A binder for this site on bacterial holo-[acyl-carrier-protein] synthase faces a mixed surface, where acidic, basic and nonpolar side chains lie close together on helices and loops. It must cover nonpolar groups without leaving polar ones stranded, away from both water and a partner. Every structure and outcome here is computed, and none has been checked by experiment.

Target sequence: MKITGLGTDIVEVERIAEFAKNSAALERVFSKTELEYCLNKKNKYEHLAVRFAAKEAVYKALPFGGVALKDIEVSNLSDGSPQVTVNDKRAETFKINISLSHTKNYATAVALVTEYEDNK

Starting minibinder, 67 residues: EKLTEEEKDAIRRAFSFLSDERSEEALNFVFEVFDNGSKDKKKAIKDYVRKNFPDEFYRYSLILFIN

The two are predicted to dock like this:
């Protein structure tokens, strides 16, 4: 296992709430699945903010650029833990682990990108 | 490739009132122009947003306009 990148980001929940008032901007950043999950939550802006931070952390950690944030999709496993999928073929040889944290006012994320030793 | 006055107006409309329904239409137009534009057109849009709407550019617009 070889570490290829490490990324982190922090974002204010209030700025995400302002951003989210524009549906065109929201739909450009978040996938339909992410929006369906987050917008049904009571703390929707905290959920959006932590996903935004995760997308930015992953973007910074990837060894390549040009990936739209919508294509860095955040979801939850059955035990509630977060995971990320990057919809770009260049990402297929990497494993991406994320860790998320938030308060009412701030969301933060860390992304660790590792390369599989058997790049097949 | 330079921005037309219509494109500049759409950018201003899109980023002046983020919660306004009319700004959503303008933003979608800006996205279409950006996505179909040449490399020079894409740069012109990013530079215009950076100059005229720096807060939005710093946090969001650069990422909205990847490519």
């Amino acid at each position: 296992m070889k570490i290829t990148g490490l990324g982190t980001d922090i974002v204010e929940v209030e700025r995400i709430a302002e951003f989210a008032k524009n549906s065109a901007a929201l739909e450009r950043v978040f996938s339909k699945t992410e929006l369906e999950y987050c917008l049904n939550k009571k703390n929707k802006y905290e959920h959006l903010a932590v996903r935004f931070a995760a997308k930015e952390a992953v973007y910074k950690a990837l060894p390549f650029g040009g990936v739209a944030l919508k294509d860095i999709e955040v979801s939850n496993l059955s035990d509630g833990s977060p995971q990320v999928t990057v919809n770009d073929k260049r990402a297929e040889t990497f494993k991406i682990n994320i860790s998320l944290s938030h308060t009412k006012n701030y969301a933060t994320a860390v992304a660790l990108v590792t390369e599989y030793e058997d790049n097949k | 490739e330079k921005l037309t006055e219509e494109e500049k107006d759409a950018i201003r409309r899109a980023f002046s009132f983020l919660s306004d329904e009319r700004s959503e239409e303008a933003l979608n137009f800006v996205f279409e122009v950006f996505d179909n534009g040449s490399k020079d057109k894409k740069k012109a849009i990013k530079d215009y947003v950076r100059k005229n709407f720096p807060d939005e550019f710093y946090r969001y617009s650069l990422i909205l306009f990847i490519n």

The starting design has no reliable placement on the target. Each trial makes substitutions in the best design so far and is compared with it.

## Trial 1

What happens on changing binder aspartate 35 to serine, leucine 64 to glutamine and phenylalanine 65 to proline?

Prediction: The set is expected to hurt binding, and the starting design stays. It removes a charge from helix 2 and two large nonpolar side chains around the end of helix 4. Neither design docks convincingly, so contacts cannot explain the decline.

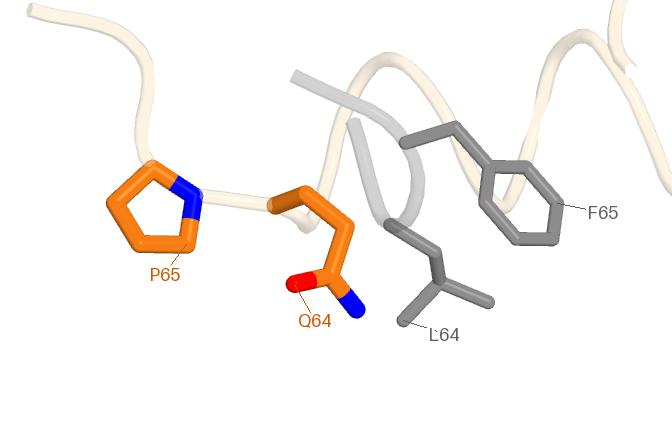
Positions 64 and 65 change to Gln and Pro, with the old binder laid onto the new pose and no target residue near enough to draw; close-ups show old side chains gray, new ones orange and target residues blue. Here and below, any dashes link polar atoms that lie close in one sampled model; some don't hold up in repeat predictions, and the text doesn't count them.

## Trial 2

What follows from lysine 2 to leucine, tyrosine 58 to aspartate and arginine 59 to aspartate?

Prediction: Predicted binding is essentially unchanged, and nothing is kept. Helix 4 becomes more acidic and the opening loop loses a charge, but the placement remains uncertain, so little is learned about these positions.

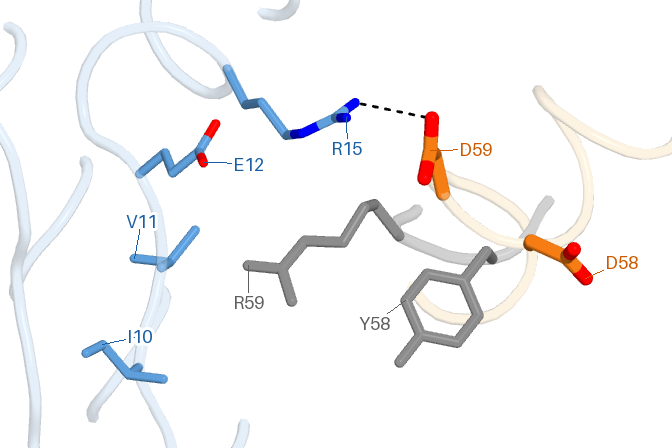
Binder Asp58 and Asp59 replace Tyr and Arg, shown with target Ile10, Val11, Glu12 and Arg15.

## Trial 3

How does the binder fare with phenylalanine 31 to aspartate, aspartate 35 to tryptophan and isoleucine 63 to leucine?

Prediction: The combination is predicted to be harmful and is dropped. An acid and an aromatic effectively trade places on helix 2, while a side chain on helix 4 changes its branching. With no dependable pose before or after, the cause is unclear.

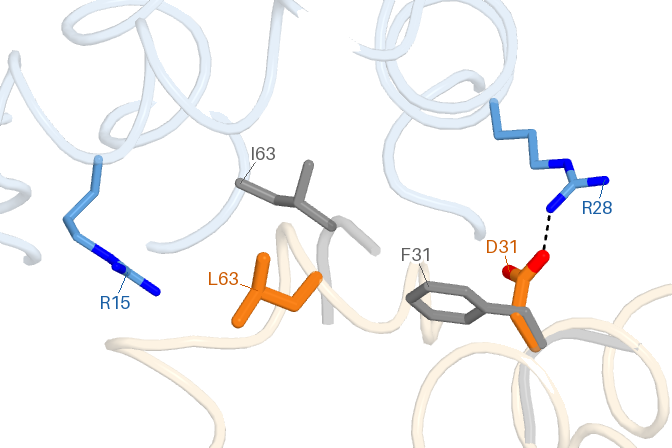
Binder Asp31 and Leu63 replace Phe and Ile, shown with target Arg15 and Arg28 and the old binder laid onto the new pose.

## Trial 4

What is the effect of glutamate 24 to alanine, asparagine 28 to arginine and phenylalanine 31 to leucine?

Prediction: These substitutions are predicted to improve binding greatly, and all are carried forward. A well-defined pose appears, with helix 2 against the target. Binder Ala24 grazes target Asn22, Ser23 and Ala24. Binder Arg28 hydrogen-bonds to target Ser23, rests on target Ala24 and forms a salt bridge with target Glu27, while binder Leu31 lies against target Arg28. A smaller residue may let the helix approach as the arginine supplies a complementary charge, though no single substitution can take the credit.

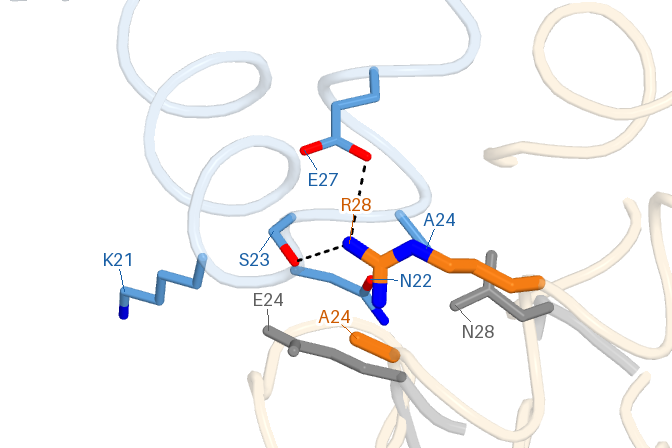
Binder Ala24 and Arg28 replace Glu and Asn beside target Lys21, Asn22, Ser23, Ala24 and Glu27.

## Trial 5

What does arginine 59 to histidine do?

Prediction: It is expected to hurt, so arginine stays. On helix 4, binder Arg59 makes a backbone hydrogen bond to target Arg15. Histidine only leans on that residue, although binder Ile63 gains contact with target Val29. The lost bond may matter, but a backbone interaction does not readily explain a side-chain preference.

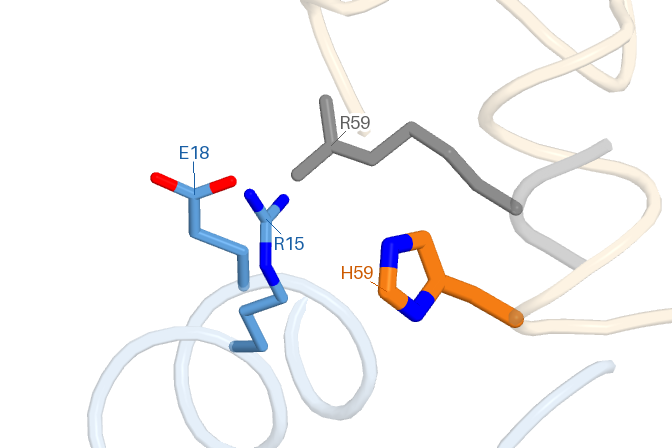
Binder His59 replaces Arg near target Arg15 and Glu18.

## Trial 6

What comes of lysine 2 to leucine, serine 23 to glycine and leucine 64 to phenylalanine?

Prediction: Together they are predicted to improve binding, and they join the best design so far. Binder position 2 makes no lasting contact, and position 23 still only brushes target Asn22. Like leucine, binder Phe64 sits against target Phe19, Ala25 and Arg28, with a backbone hydrogen bond to that arginine. Its ring may fill this patch better, though it is not tested alone. Elsewhere, binder Phe17 gains a backbone hydrogen bond to target Asn22, and binder Ile66 loses contact with target Leu69.

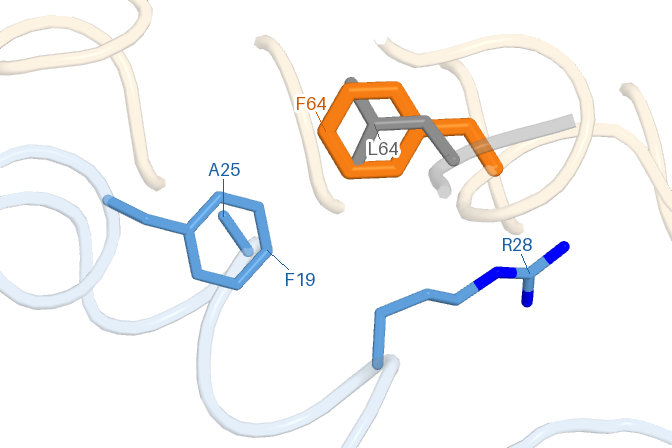
Binder Phe64 replaces Leu beside target Phe19, Ala25 and Arg28.

## Trial 7

How does predicted binding respond to phenylalanine 17 to leucine?

Prediction: The substitution is predicted to be harmless but brings no gain, so phenylalanine remains. This loop residue bonds to target Asn22 through its backbone, which leucine does equally well. The ring appears dispensable at the interface.

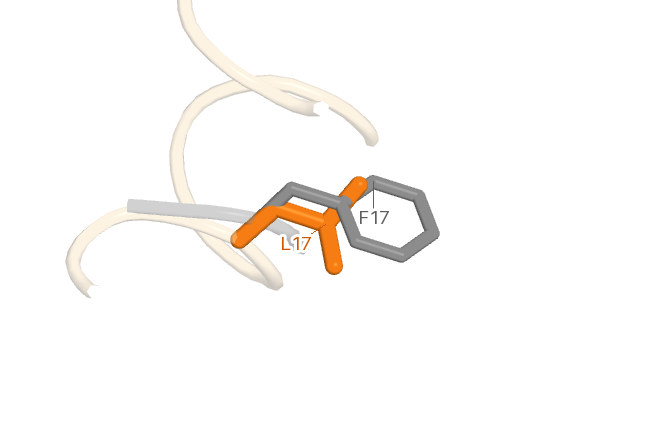
Binder Leu17 replaces Phe, with no target residue close enough to draw.

## Trial 8

What happens with leucine 62 to histidine?

Prediction: Histidine is expected to help and is kept. Binder Leu62, on helix 4, has no persistent target contact. His62 hydrogen-bonds to target Glu56 and lies against both it and target Tyr59. A polar ring plausibly suits this spot because it can donate to a carboxylate while packing beside an aromatic. Binder Ser19 also gains contact with target Glu18, as does binder Ile63 with target Leu69.

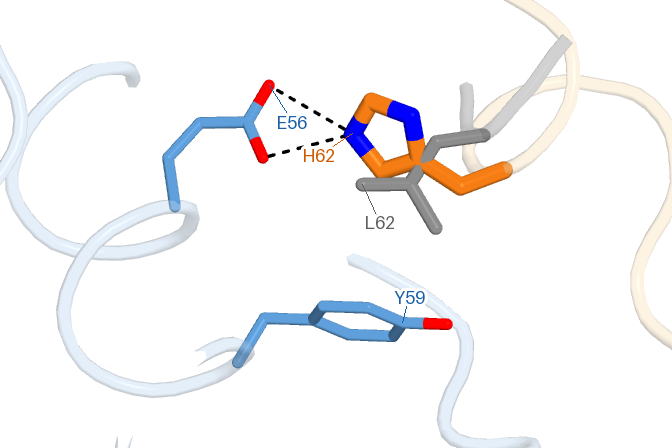
Binder His62 replaces Leu beside target Glu56 and Tyr59.

## Trial 9

What results from alanine 24 to aspartate?

Prediction: This is predicted to impair binding, and alanine stays. Where binder Ala24 lightly touches the target, aspartate hydrogen-bonds to target Ser23 and the backbone of target Ala24. Meanwhile, binder Glu21 loses its hydrogen bonds to target Lys21 and Ser23. The new bonds may not repay the cost of fitting a larger, charged group into a close approach.

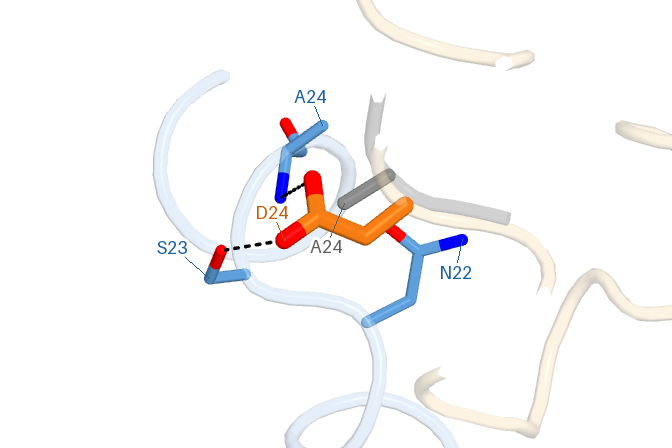
Binder Asp24 replaces Ala beside target Asn22, Ser23 and Ala24.

## Trial 10

What is the effect of leucine 18 to glycine, arginine 28 to leucine and phenylalanine 64 to histidine?

Prediction: The set is expected to hurt badly and is discarded. No reliable pose remains. Leucine cannot reproduce binder Arg28's bonds to target Ser23 and Glu27, and histidine brings polarity to the patch around target Phe19. Glycine may loosen the binder loop that bonds to target Asn22. Any of these could contribute.

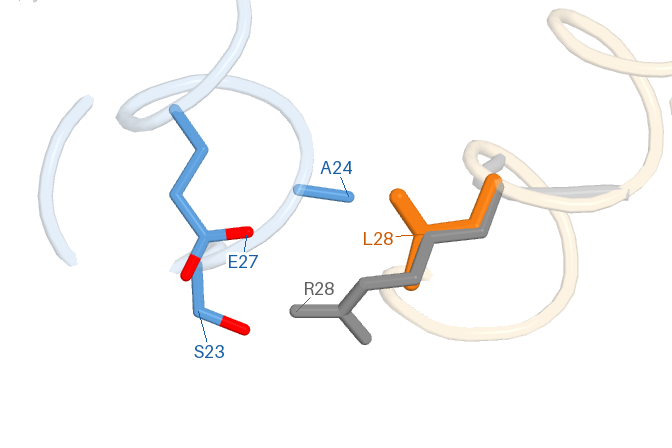
Binder Leu28 replaces Arg near target Ser23, Ala24 and Glu27, with the variant laid onto the earlier pose.

## Trial 11

What does isoleucine 66 to proline do?

Prediction: No real change in binding is expected, and isoleucine remains. Both residues rest on target Gly66 and Ala68, so this loop-to-loop contact seems to accept either nonpolar shape.

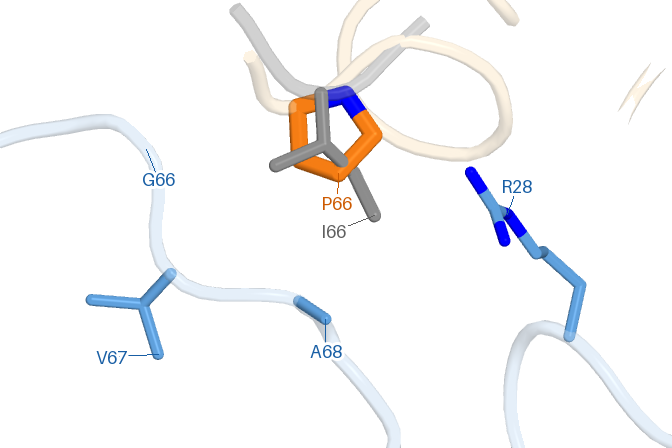
Binder Pro66 replaces Ile near target Arg28, Gly66, Val67 and Ala68.

## Trial 12

What follows from aspartate 20 to glutamine, tyrosine 60 to methionine and phenylalanine 64 to aspartate?

Prediction: They are predicted to be very harmful and are not kept. The binder loses its defined placement. Its Asp20 only skims target Lys21 and Asn22, but its Tyr60 and Phe64 both pack against target Phe19. Removing both rings and putting a charge there is a plausible cause, though the effects cannot be separated.

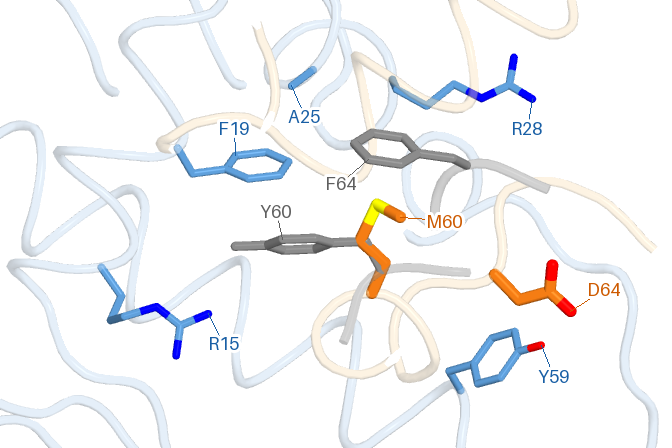
Binder Met60 and Asp64 replace Tyr and Phe near target Arg15, Phe19, Ala25, Arg28 and Tyr59, with the variant laid onto the earlier pose.

## Trial 13

How does the binder fare with serine 19 to phenylalanine, glutamate 21 to proline and alanine 24 to aspartate?

Prediction: A large loss of binding is predicted, so none is adopted. Binder Phe19 extends serine's contact with target Glu18 to target Phe19 and Ala25, while binder Tyr60 and Phe64 lose their hold on target Phe19. The new ring may be displacing them. Binder Pro21 gives up glutamate's hydrogen bonds, and binder Leu18 loses its bond to target Asn22. Binder Asp24, already unfavorable alone, again bonds to target Ser23 and Ala24.

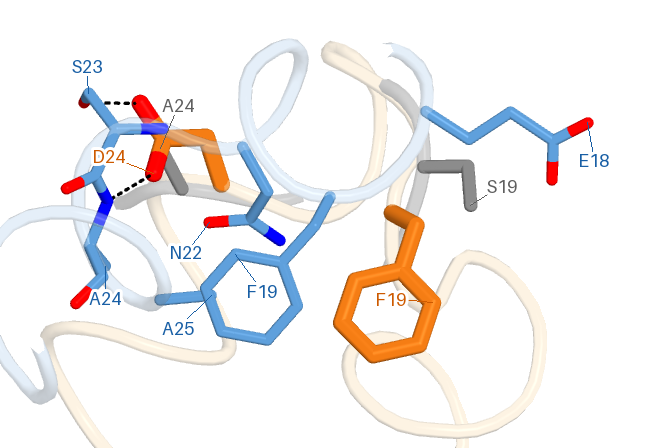
Binder Phe19 and Asp24 replace Ser and Ala beside target Glu18, Phe19, Asn22, Ser23, Ala24 and Ala25.

## Trial 14

What comes of leucine 18 to alanine, leucine 27 to isoleucine and phenylalanine 64 to arginine?

Prediction: These are expected to hurt severely and are dropped. The pose becomes uncertain. Arginine at binder position 64 would bring a like charge toward target Arg28. Isoleucine could disturb binder Leu27's fit on target Ala24 and Ala25, and alanine might alter the loop bonded to target Asn22. The blame cannot be divided.

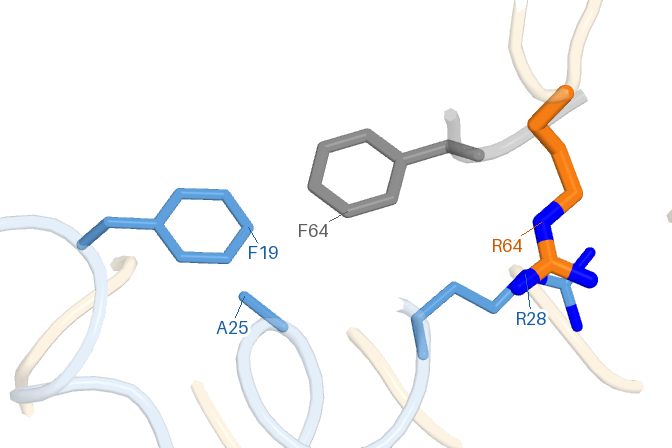
Binder Arg64 replaces Phe near target Phe19, Ala25 and Arg28, with the variant laid onto the earlier pose.

## Trial 15

What happens with leucine 31 to tyrosine, arginine 59 to tyrosine and tyrosine 60 to phenylalanine?

Prediction: The trio is predicted to impair binding and is set aside. Binder Tyr31 keeps leucine's contact with target Arg28 and adds a hydrogen bond to the backbone of target Ala24, but binder Phe64 stops packing on that arginine, perhaps through crowding. Binder Phe60 still meets target Phe19. Binder Tyr59 hardly reaches target Arg15, removing a close pairing of like charges, yet the design as a whole does not benefit.

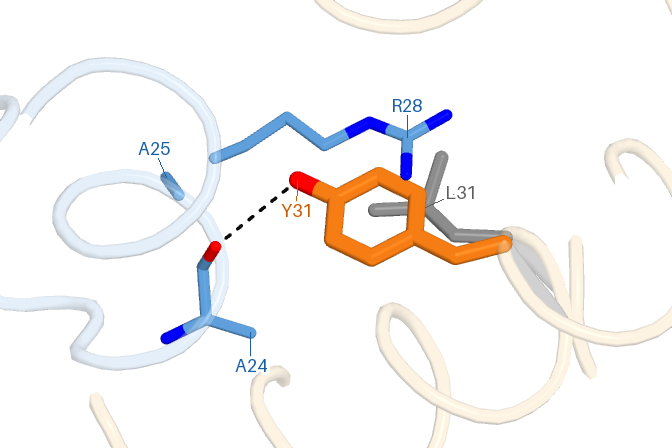
Binder Tyr31 replaces Leu beside target Ala24, Ala25 and Arg28.

## Trial 16

What results from aspartate 20 to glutamate, glutamate 21 to proline and lysine 51 to glutamate?

Prediction: The set is predicted to be harmless, with no advantage, and is not carried forward. Binder position 20 still skims target Lys21 and Asn22, and position 51, on helix 3, makes no steady contact. Binder Pro21 forfeits the hydrogen bonds to target Lys21 and Ser23. Those bonds therefore seem dispensable, and their loss probably does not account for trial 9.

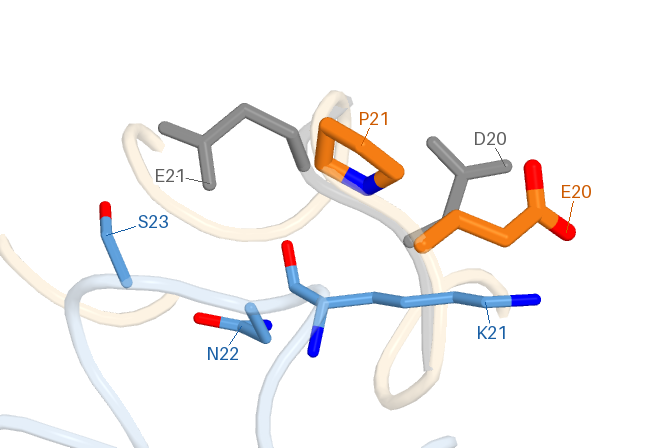
Binder Glu20 and Pro21 replace Asp and Glu near target Lys21, Asn22 and Ser23.

## Trial 17

What is the effect of alanine 24 to leucine?

Prediction: Leucine is expected to hurt greatly, so alanine stays. The light contact with target Asn22, Ser23 and Ala24 gives way to an unreliable pose. Since both an acidic and a nonpolar replacement fare worse, limited room is the likeliest explanation.

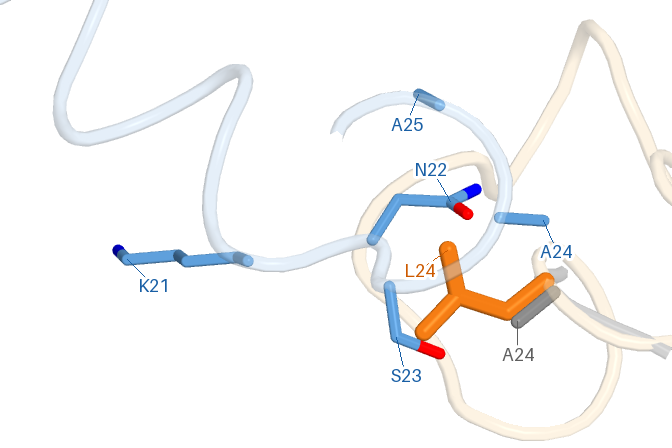
Binder Leu24 replaces Ala near target Lys21 through Ala25, with the variant laid onto the earlier pose.

## Trial 18

What follows from alanine 24 to leucine, aspartate 35 to tyrosine and histidine 62 to serine?

Prediction: The combination is predicted to be very harmful and is discarded. Again no convincing pose forms. Tyrosine cannot make binder Asp35's salt bridge to target Arg28, and serine is probably too short to match binder His62 at target Glu56 and Tyr59. However, Leu24 alone is enough to lose the pose, so their costs remain unknown.

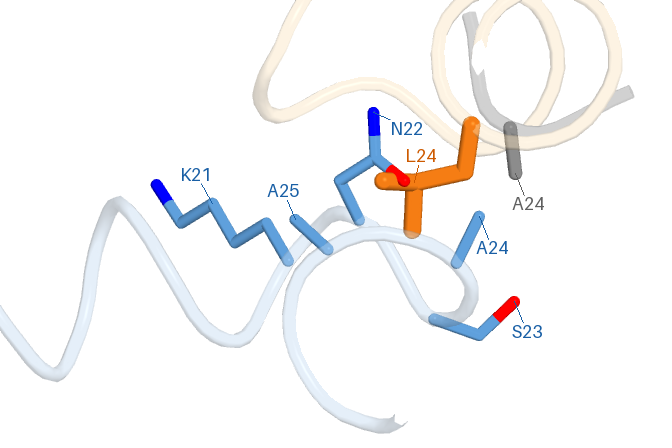
Binder Leu24 replaces Ala near target Lys21 through Ala25 in this variant, laid onto the earlier pose.

## What the predictions favor

The best design overall comes from trial 8 and includes the substitutions from trials 4 and 6. It has a confidently modelled interface and is predicted to bind far better than the start.

Final sequence: ELLTEEEKDAIRRAFSFLSDERGAEALRFVLEVFDNGSKDKKKAIKDYVRKNFPDEFYRYSHIFFIN

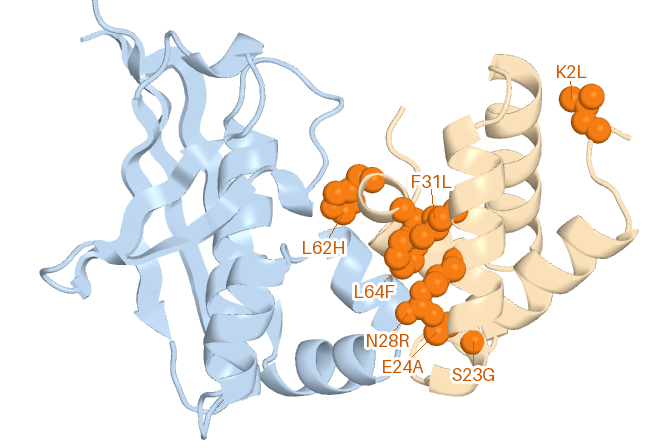
The final complex shows the target in pale blue and the binder in pale orange, with side chains that differ from the start as orange spheres.

On binder helix 2, the predictions favor a small residue at position 24, facing target Asn22 through Ala24. Leucines at binder positions 27 and 31 provide packing, while binder Arg28 and Asp35 pair with target Glu27 and Arg28, respectively. In the preceding loop, binder residues 17 and 18 reach target Asn22 through their backbones.

On helix 4, they favor histidine at binder position 62, against target Glu56 and Tyr59. Binder Tyr60 and Phe64 cover target Phe19 with aromatic rings, and binder Ile63 offers nonpolar contact to target Phe52 and Leu69. Arginine is preferred to histidine at binder position 59, despite the nearby target Arg15.

The clearest thing to avoid is a larger side chain at binder position 24. Polar or charged residues at position 64, bulky rings at 19 or 31, and removal of binder Arg28 also look unfavorable, although that evidence comes only from combined substitutions.